# Designing a minibinder against a HepT family RNase toxin

The target is a bacterial HepT family RNase toxin from a type VII toxin-antitoxin system.

Target sequence: MKRVLLNKIESIERCVKRIDDIYEGDIEKLNDYLYQDAIVLNIQRACQQSIDLSMYLCSKLGLGIPKDSRDSFRLLKSKGILTENTSNLMEKMVGFRNVVIHEYQDVELEVIKFIVKKGSKDFLTYTREILSYLKNLEEKEN

Starting binder sequence: MSAEALPTSITFLDYMVASPGEMTDEFARGGRRTARRALRSAISRGDDEKRRQAEEILRRLEERLAQ

A model of the two together, with the target as the first chain:
């Protein structure tokens, strides 16, 4: 369980790092379709990997079968693994997984900038809460 | 986007209203128009889930714009 969870966390964090490396805080890059496409792809990957992590953890803890991808976050919240704020934000953010690429091309730059900056923080808060859960398990086992 | 073709989708608004202080006033006003349209459409269809989603988005945008 722990090794698989750590690998999934690292995969999410790699996507966040790629977004940060591409963006580099330079708003001008977000006007370039190559940079937009790379950022959007990593946002969608991070969303999917976050779903995969929450689903895996629900299965391993026997929390029941999530009704859909968003329900997996709610089940982790009900177990006390995620805070309410993190569960709520992840439920909303994973909706980006299915947004078609041309909708991003029509989206205002302010929206893209918001998602890049806020989304990165939300993904890392999510992985941090899962890591805290793993650390608490290790302390109880020792 | 042009002044006539504005608002971001409900998906983006639903996420963004969690941190409303990071929106410009102009964007929040456009989002309010989008949320109002989504609310009217959900009421017309009897879609309670979409109605509640639009109502919450609208509430948060109104609070943001009142500051």
């Amino acid at each position: 369980m722990k090794r698989v969870l750590l690998n999934k966390i690292e995969s999410i964090e790699r996507c966040v790092k790629r977004i940060d490396d591409i963006y580099e805080g330079d708003i001008e890059k977000l006007n370039d379709y190559l940079y937009q496409d790379a950022i959007v792809l990593n946002i969608q990957r991070a969303c999917q990997q976050s779903i995969d992590l929450s689903m895996y953890l629900c299965s391993k803890l026997g929390l029941g079968i999530p009704k859909d991808s968003r329900d997996s976050f709610r089940l982790l919240k009900s177990k006390g693994i995620l805070t309410e704020n993190t569960s709520n934000l992840m439920e909303k953010m994973v909706g980006f997984r299915n947004v078609v690429i041309h909708e991003y091309q029509d989206v205002e730059l302010e929206v893209i900038k918001f998602i890049v900056k806020k989304g990165s923080k939300d993904f890392l808060t999510y992985t941090r809460e899962i890591l805290s859960y793993l650390k608490n398990l290790e302390e109880k086992e020792n | 986007m042009s002044a006539e073709a504005l608002p971001t989708s409900i998906t983006f608004l639903d996420y963004m209203v969690a941190s409303p202080g990071e929106m410009t006033d102009e964007f929040a006003r456009g989002g309010r128009r989008t949320a109002r349209r989504a609310l009217r459409s959900a009421i017309s269809r009897g879609d309670d889930e979409k109605r509640r989603q639009a109502e919450e988005i609208l509430r948060r945008l109104e609070e943001r714009l009142a500051q």

All structures and binding outcomes described here are computed, and none is measured.

## Trial 1

Isoleucine in place of the binder's Ser19 is predicted to weaken binding greatly. The serine lies in a loop against target Phe114, whereas the variant cannot be placed reliably on the target. A bulky, branched side chain may crowd this spot. The parent sequence stays.

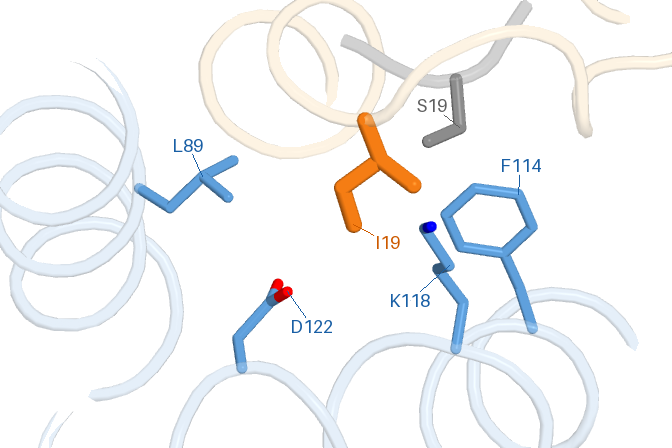
Isoleucine (orange) in place of Ser19 (gray), with target Leu89, Phe114, Lys118 and Asp122 (blue). Throughout, dashed lines are the polar contacts of just the one model drawn; the text follows the consensus of the predictions, so the two can differ.

## Trial 2

Glutamine in place of Glu49 makes no appreciable difference in silico and is not kept. Neither side chain makes steady contact with the target from the binder's third helix, which probably makes the charge unimportant. Binder Thr24 loses its hydrogen bonds to target Glu110 without evident net cost.

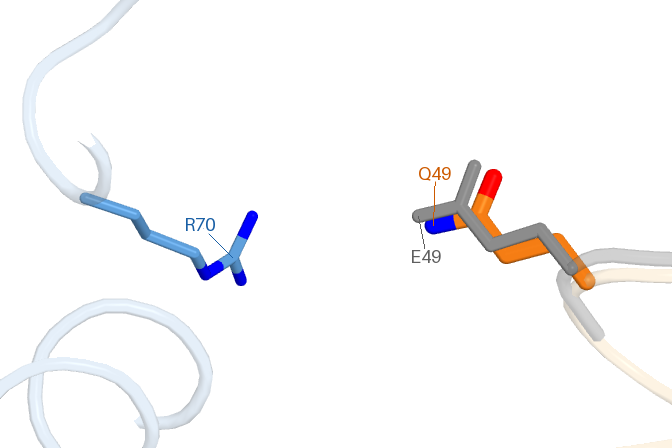
Glutamine in place of Glu49, with target Arg70.

## Trial 3

Tryptophan in place of Tyr15, together with tyrosine in place of Thr24, is expected to hurt badly. In the parent sequence, Tyr15 of the first helix nestles among target Lys92, Met93, Phe96 and Phe114, hydrogen bonding to Asp122 and the backbone of Lys118 and Gly119. The binder's loop residue Thr24 bonds to target Glu110. The variant has no dependable binding mode, and neither mutation can be blamed alone. Both are dropped.

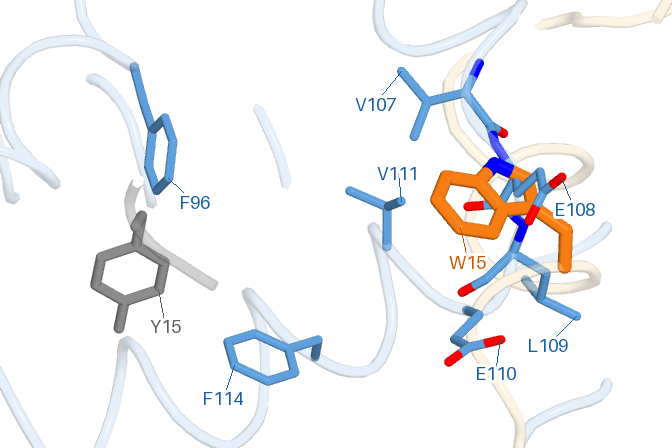
Tryptophan in place of Tyr15, overlaid on the parent's pose, with target residues including Phe96, Val111 and Phe114.

## Trial 4

With phenylalanine in place of Met16, the design underperforms in silico and is set aside. The flexible methionine fits against target Val111 and Phe114 from the first helix, but the variant's position is uncertain. A rigid ring may be too broad for that space.

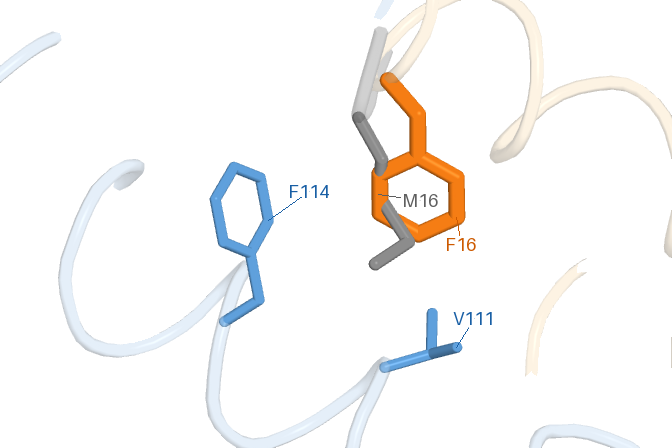
Phenylalanine in place of Met16, with target Val111 and Phe114.

## Trial 5

Phenylalanine in place of Tyr15 is predicted to weaken binding sharply, so tyrosine stays. The mutation removes only a hydroxyl, yet no trustworthy pose remains. This suggests that the tyrosine's hydrogen bonds to target Asp122 and the nearby backbone anchor the binder in a way the ring alone cannot.

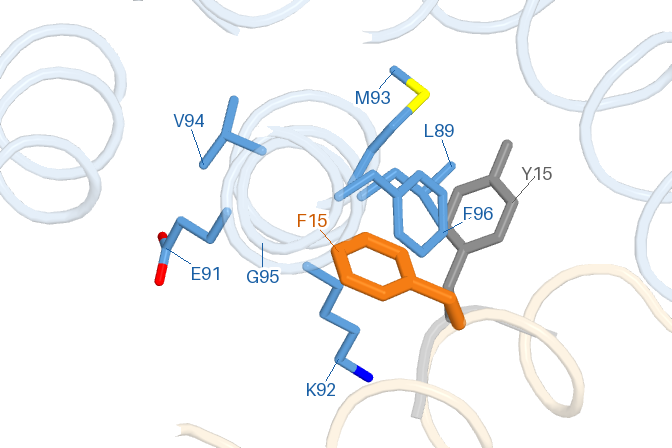
Phenylalanine in place of Tyr15, overlaid on the parent's pose, with target residues including Lys92, Met93 and Phe96.

## Trial 6

Methionine in place of Phe12, combined with leucine in place of Met16, is predicted to strengthen binding greatly. In the first helix, Met12 keeps the phenylalanine's contacts with target Val99, Val107 and Ile115 but gives up Phe96 and Val111. Leu16 still meets target Val111 and Phe114.

The binder also shifts: its Thr8 reaches target Val99 and Tyr104, its Tyr15 gains Ile115, and its Thr24 leaves Glu110. The aliphatic pair may let the helix settle better into this hydrophobic surface, though the credit cannot be divided. Both mutations enter the parent sequence.

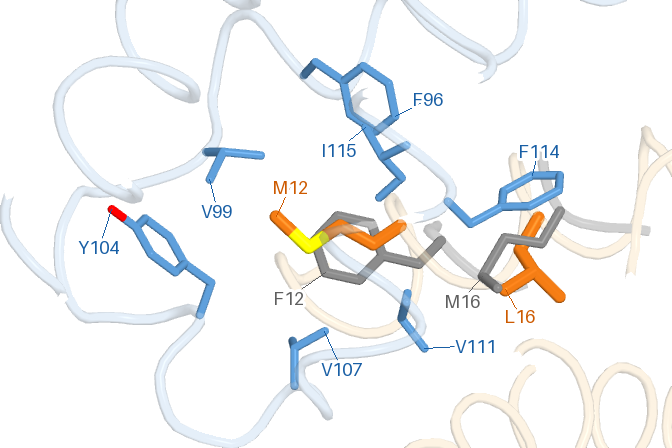
Methionine in place of Phe12 and leucine in place of Met16, with target residues including Val99, Val107, Val111, Phe114 and Ile115.

## Trial 7

Histidine in place of Phe27 outperforms the parent sequence by a wide margin in silico and is carried forward. From the second helix, it keeps contact with target Glu110 and Phe114 while releasing Lys113. Binder Met23 takes over from Ser19 against Phe114. Binder Glu26 no longer sits near the like charge of target Glu110, although Arg33 loses its salt bridge to that residue. A smaller, polar ring plausibly suits a site that is part charged and part aromatic.

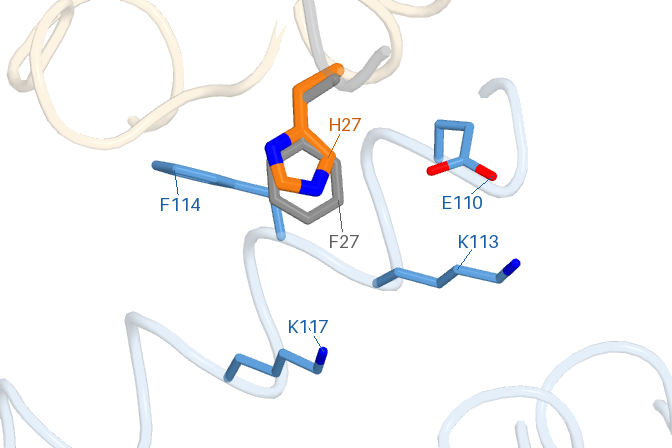
Histidine in place of Phe27, with target Glu110, Lys113, Phe114 and Lys117.

## Trial 8

Phenylalanine in place of Ser19 is expected to hurt considerably and is discarded. The serine only grazes target Leu89, Phe114 and Lys118, and the variant finds no convincing pose. As with isoleucine, this loop position seems unable to accept hydrophobic bulk.

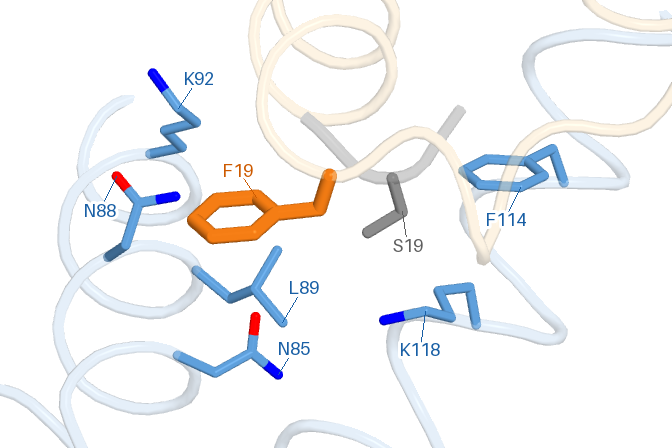
Phenylalanine in place of Ser19, overlaid on the parent's pose, with target residues including Leu89, Phe114 and Lys118.

## Trial 9

Tryptophan in place of His27 is predicted to weaken binding substantially. It keeps target Glu110 and Phe114 and adds Lys117, but binder Glu22 and Met23 both lose contact with Phe114. The larger ring may gain its reach at the expense of the neighbouring loop. Histidine stays.

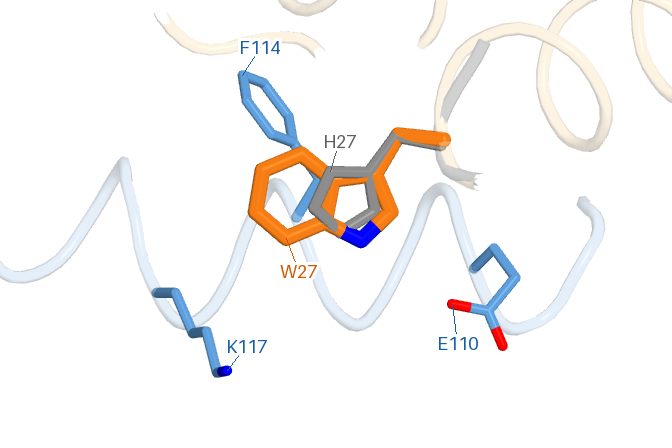
Tryptophan in place of His27, with target Glu110, Phe114 and Lys117.

## Trial 10

With glutamate in place of Gly30, the design underperforms severely in silico and is dropped. The glycine, in the second helix, skims target Glu108 and Val111, while the variant has no reliable placement. Crowding, repulsion from the target's Glu108 and Glu110, or both could be responsible.

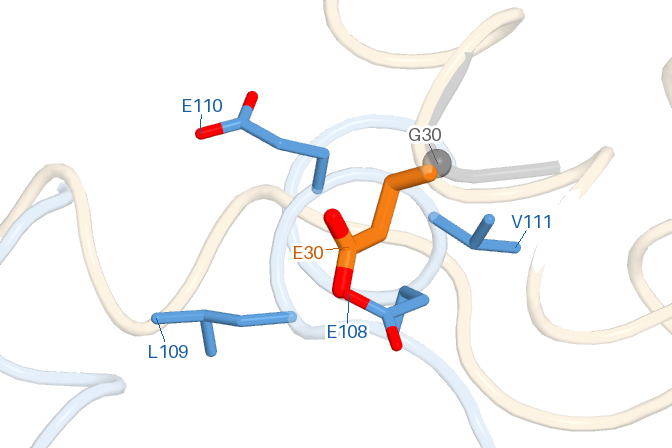
Glutamate in place of Gly30, overlaid on the parent's pose, with target Glu108, Leu109, Glu110 and Val111.

## Trial 11

Proline in place of Tyr15, along with tryptophan in place of Glu22, is expected to hurt greatly. No credible complex emerges. Proline removes the tyrosine's ring and hydroxyl and tends to break helices, while tryptophan enlarges a loop residue that rests on target Phe114 and Lys118. Their effects cannot be separated, and neither is kept.

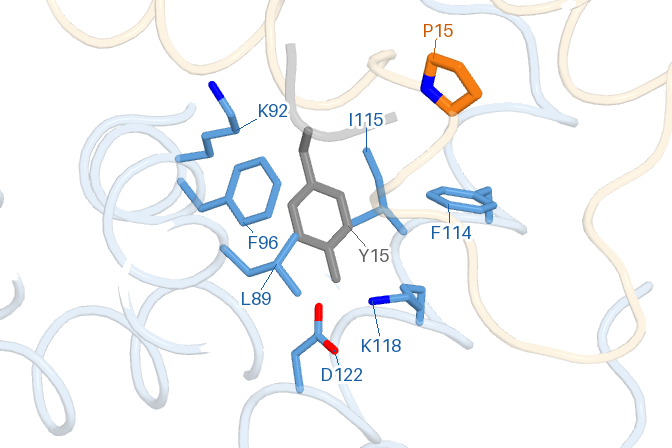
Proline in place of Tyr15, overlaid on the parent's pose, with target residues including Phe96, Phe114, Lys118 and Asp122.

## Trial 12

Isoleucine in place of Ala5 leaves predicted binding about the same. Both residues only brush target Asn98 from the start of the first helix, so the added bulk apparently finds little to grip. The parent sequence is unchanged.

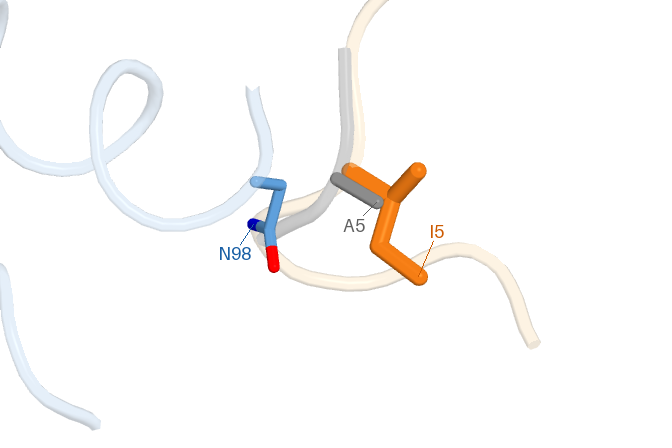
Isoleucine in place of Ala5, with target Asn98.

## Trial 13

Arginine in place of His27 is predicted to weaken binding markedly and is not adopted. It still touches target Phe114, but loses Glu110 and brings its positive charge near Lys117. Binder Glu22 and Met23 again come away from Phe114. Taken with the other rings tried here, this suggests a preference for a compact side chain.

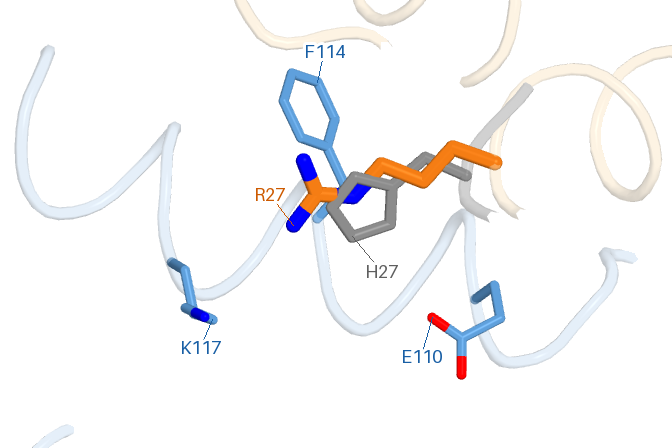
Arginine in place of His27, with target Glu110, Phe114 and Lys117.

## Trial 14

Tryptophan in place of Tyr15, this time alone, underperforms heavily in silico. It keeps a hydrogen bond to target Asp122 and reaches Phe123, but loses contact with Phe114 and the bonds to the backbone of Lys118 and Gly119. Binder Asp14 also loses its salt bridge to target Lys92. Filling the pocket seems insufficient without tyrosine's bonding geometry, and tyrosine remains.

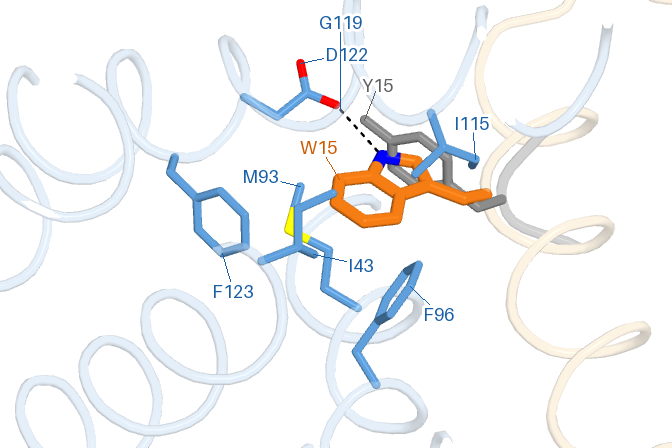
Tryptophan in place of Tyr15, with target residues including Met93, Phe96, Ile115, Asp122 and Phe123.

## Trial 15

Tyrosine in place of Glu26 is expected neither to help nor to hurt, and is not retained. The glutamate, in the second helix, hardly meets target Glu110, whereas tyrosine lies against it and hydrogen bonds to Lys113. These gains may be offset as binder Met23 leaves target Phe114 and His27 leaves Glu110.

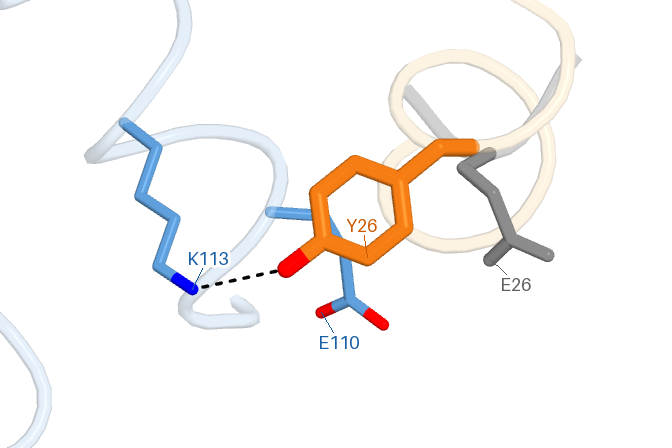
Tyrosine in place of Glu26, with target Glu110 and Lys113.

## Trial 16

With leucine in place of Glu26, the design performs much like the parent sequence in silico. Leucine rests on target Glu110 and removes a negative charge beside it, yet neither change seems to matter much at this peripheral position. Glutamate stays.

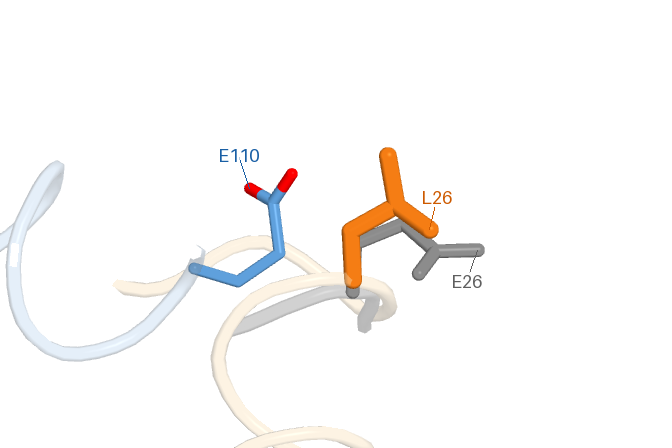
Leucine in place of Glu26, with target Glu110.

## Trial 17

Arginine in place of Tyr15 is predicted to weaken binding greatly and is discarded. It forms a salt bridge with target Asp122 and still touches Met93, Phe96 and Ile115, but loses Phe114 and both backbone hydrogen bonds. Pairing with the aspartate apparently cannot replace a ring and hydroxyl acting together.

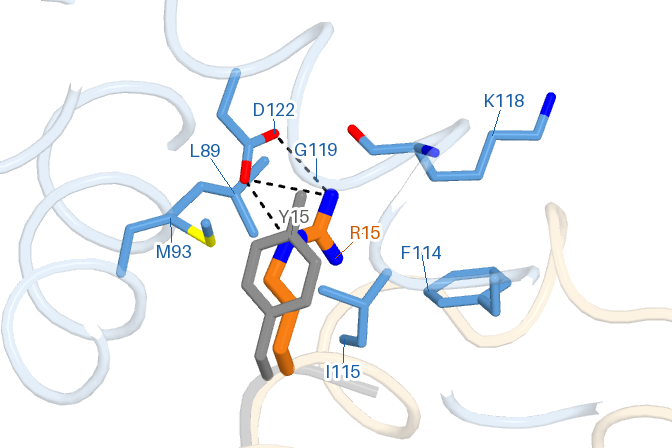
Arginine in place of Tyr15, with target residues including Met93, Phe114, Ile115 and Asp122.

## Trial 18

Methionine in place of Ala3 has little effect on predicted binding and is not kept. Either residue, in the binder's N-terminal loop, makes only glancing contact with target Arg70, probably too little to matter.

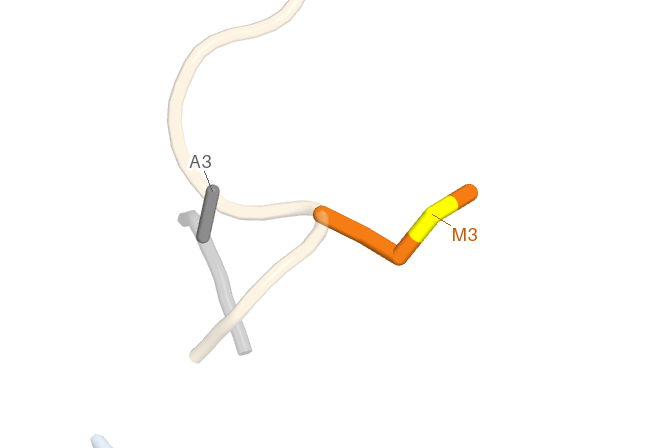
Methionine in place of Ala3, with no target residue near enough to draw.

## Trial 19

Alanine in place of Ser9 is expected to help, and it joins the parent sequence. Both side chains only skim target Val107, so direct contact does not explain the gain. Alanine's helix preference may steady the first helix. Elsewhere, binder Met1 and Glu4 gain contacts with target Asp106 and Glu103 respectively, and binder Arg37 moves its packing from Asp106 to Glu108.

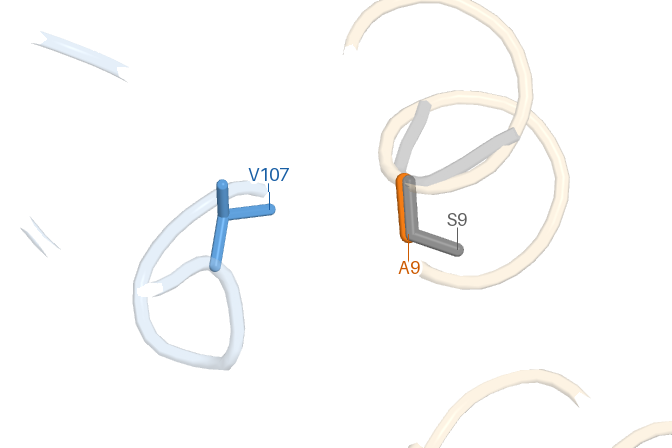
Alanine in place of Ser9, with target Val107.

## The final design

The best design carries alanine in place of Ser9, methionine in place of Phe12, leucine in place of Met16 and histidine in place of Phe27. It far outperforms the starting binder in silico, and its interface is modelled with confidence.

Final binder sequence: MSAEALPTAITMLDYLVASPGEMTDEHARGGRRTARRALRSAISRGDDEKRRQAEEILRRLEERLAQ

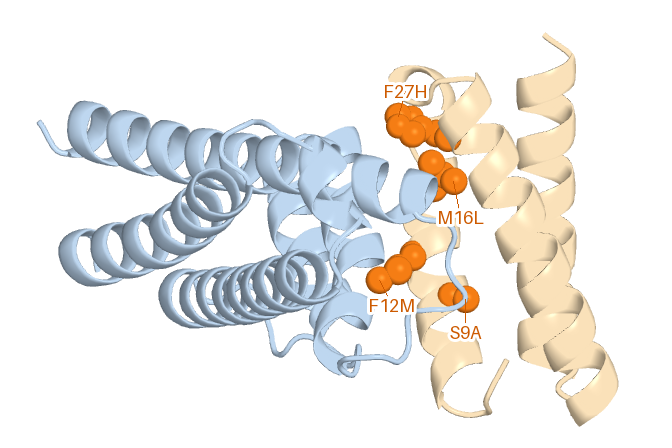
The final complex, with the target in pale blue, the binder in pale orange and the mutated side chains as orange spheres.

## What this target wants from a binder

Above all, the predictions favor tyrosine at binder position 15, with its ring among target Met93, Phe96, Phe114 and Ile115 and its hydroxyl bonding to Asp122 and the backbone of Lys118 and Gly119. Beside it, they favor methionine at 12 and leucine at 16, tested only as a pair, over the target's hydrophobic patch of Val107, Val111, Phe114 and Ile115. They also favor a compact, polar histidine at 27 against target Glu110 and Phe114, and small residues elsewhere: alanine at 9, serine at 19 and glycine at 30.

Modelled salt bridges line the rim, joining binder Asp14, Glu22 and Arg37 to target Lys92, Lys121 and Glu108 respectively, though none is tested alone. The mutations tried at binder positions 3, 5, 26 and 49 make little predicted difference.

The predictions argue against replacing Tyr15, and against phenylalanine at 16, hydrophobic bulk at 19, tryptophan or arginine at 27, and glutamate at 30 beside the target's acidic residues.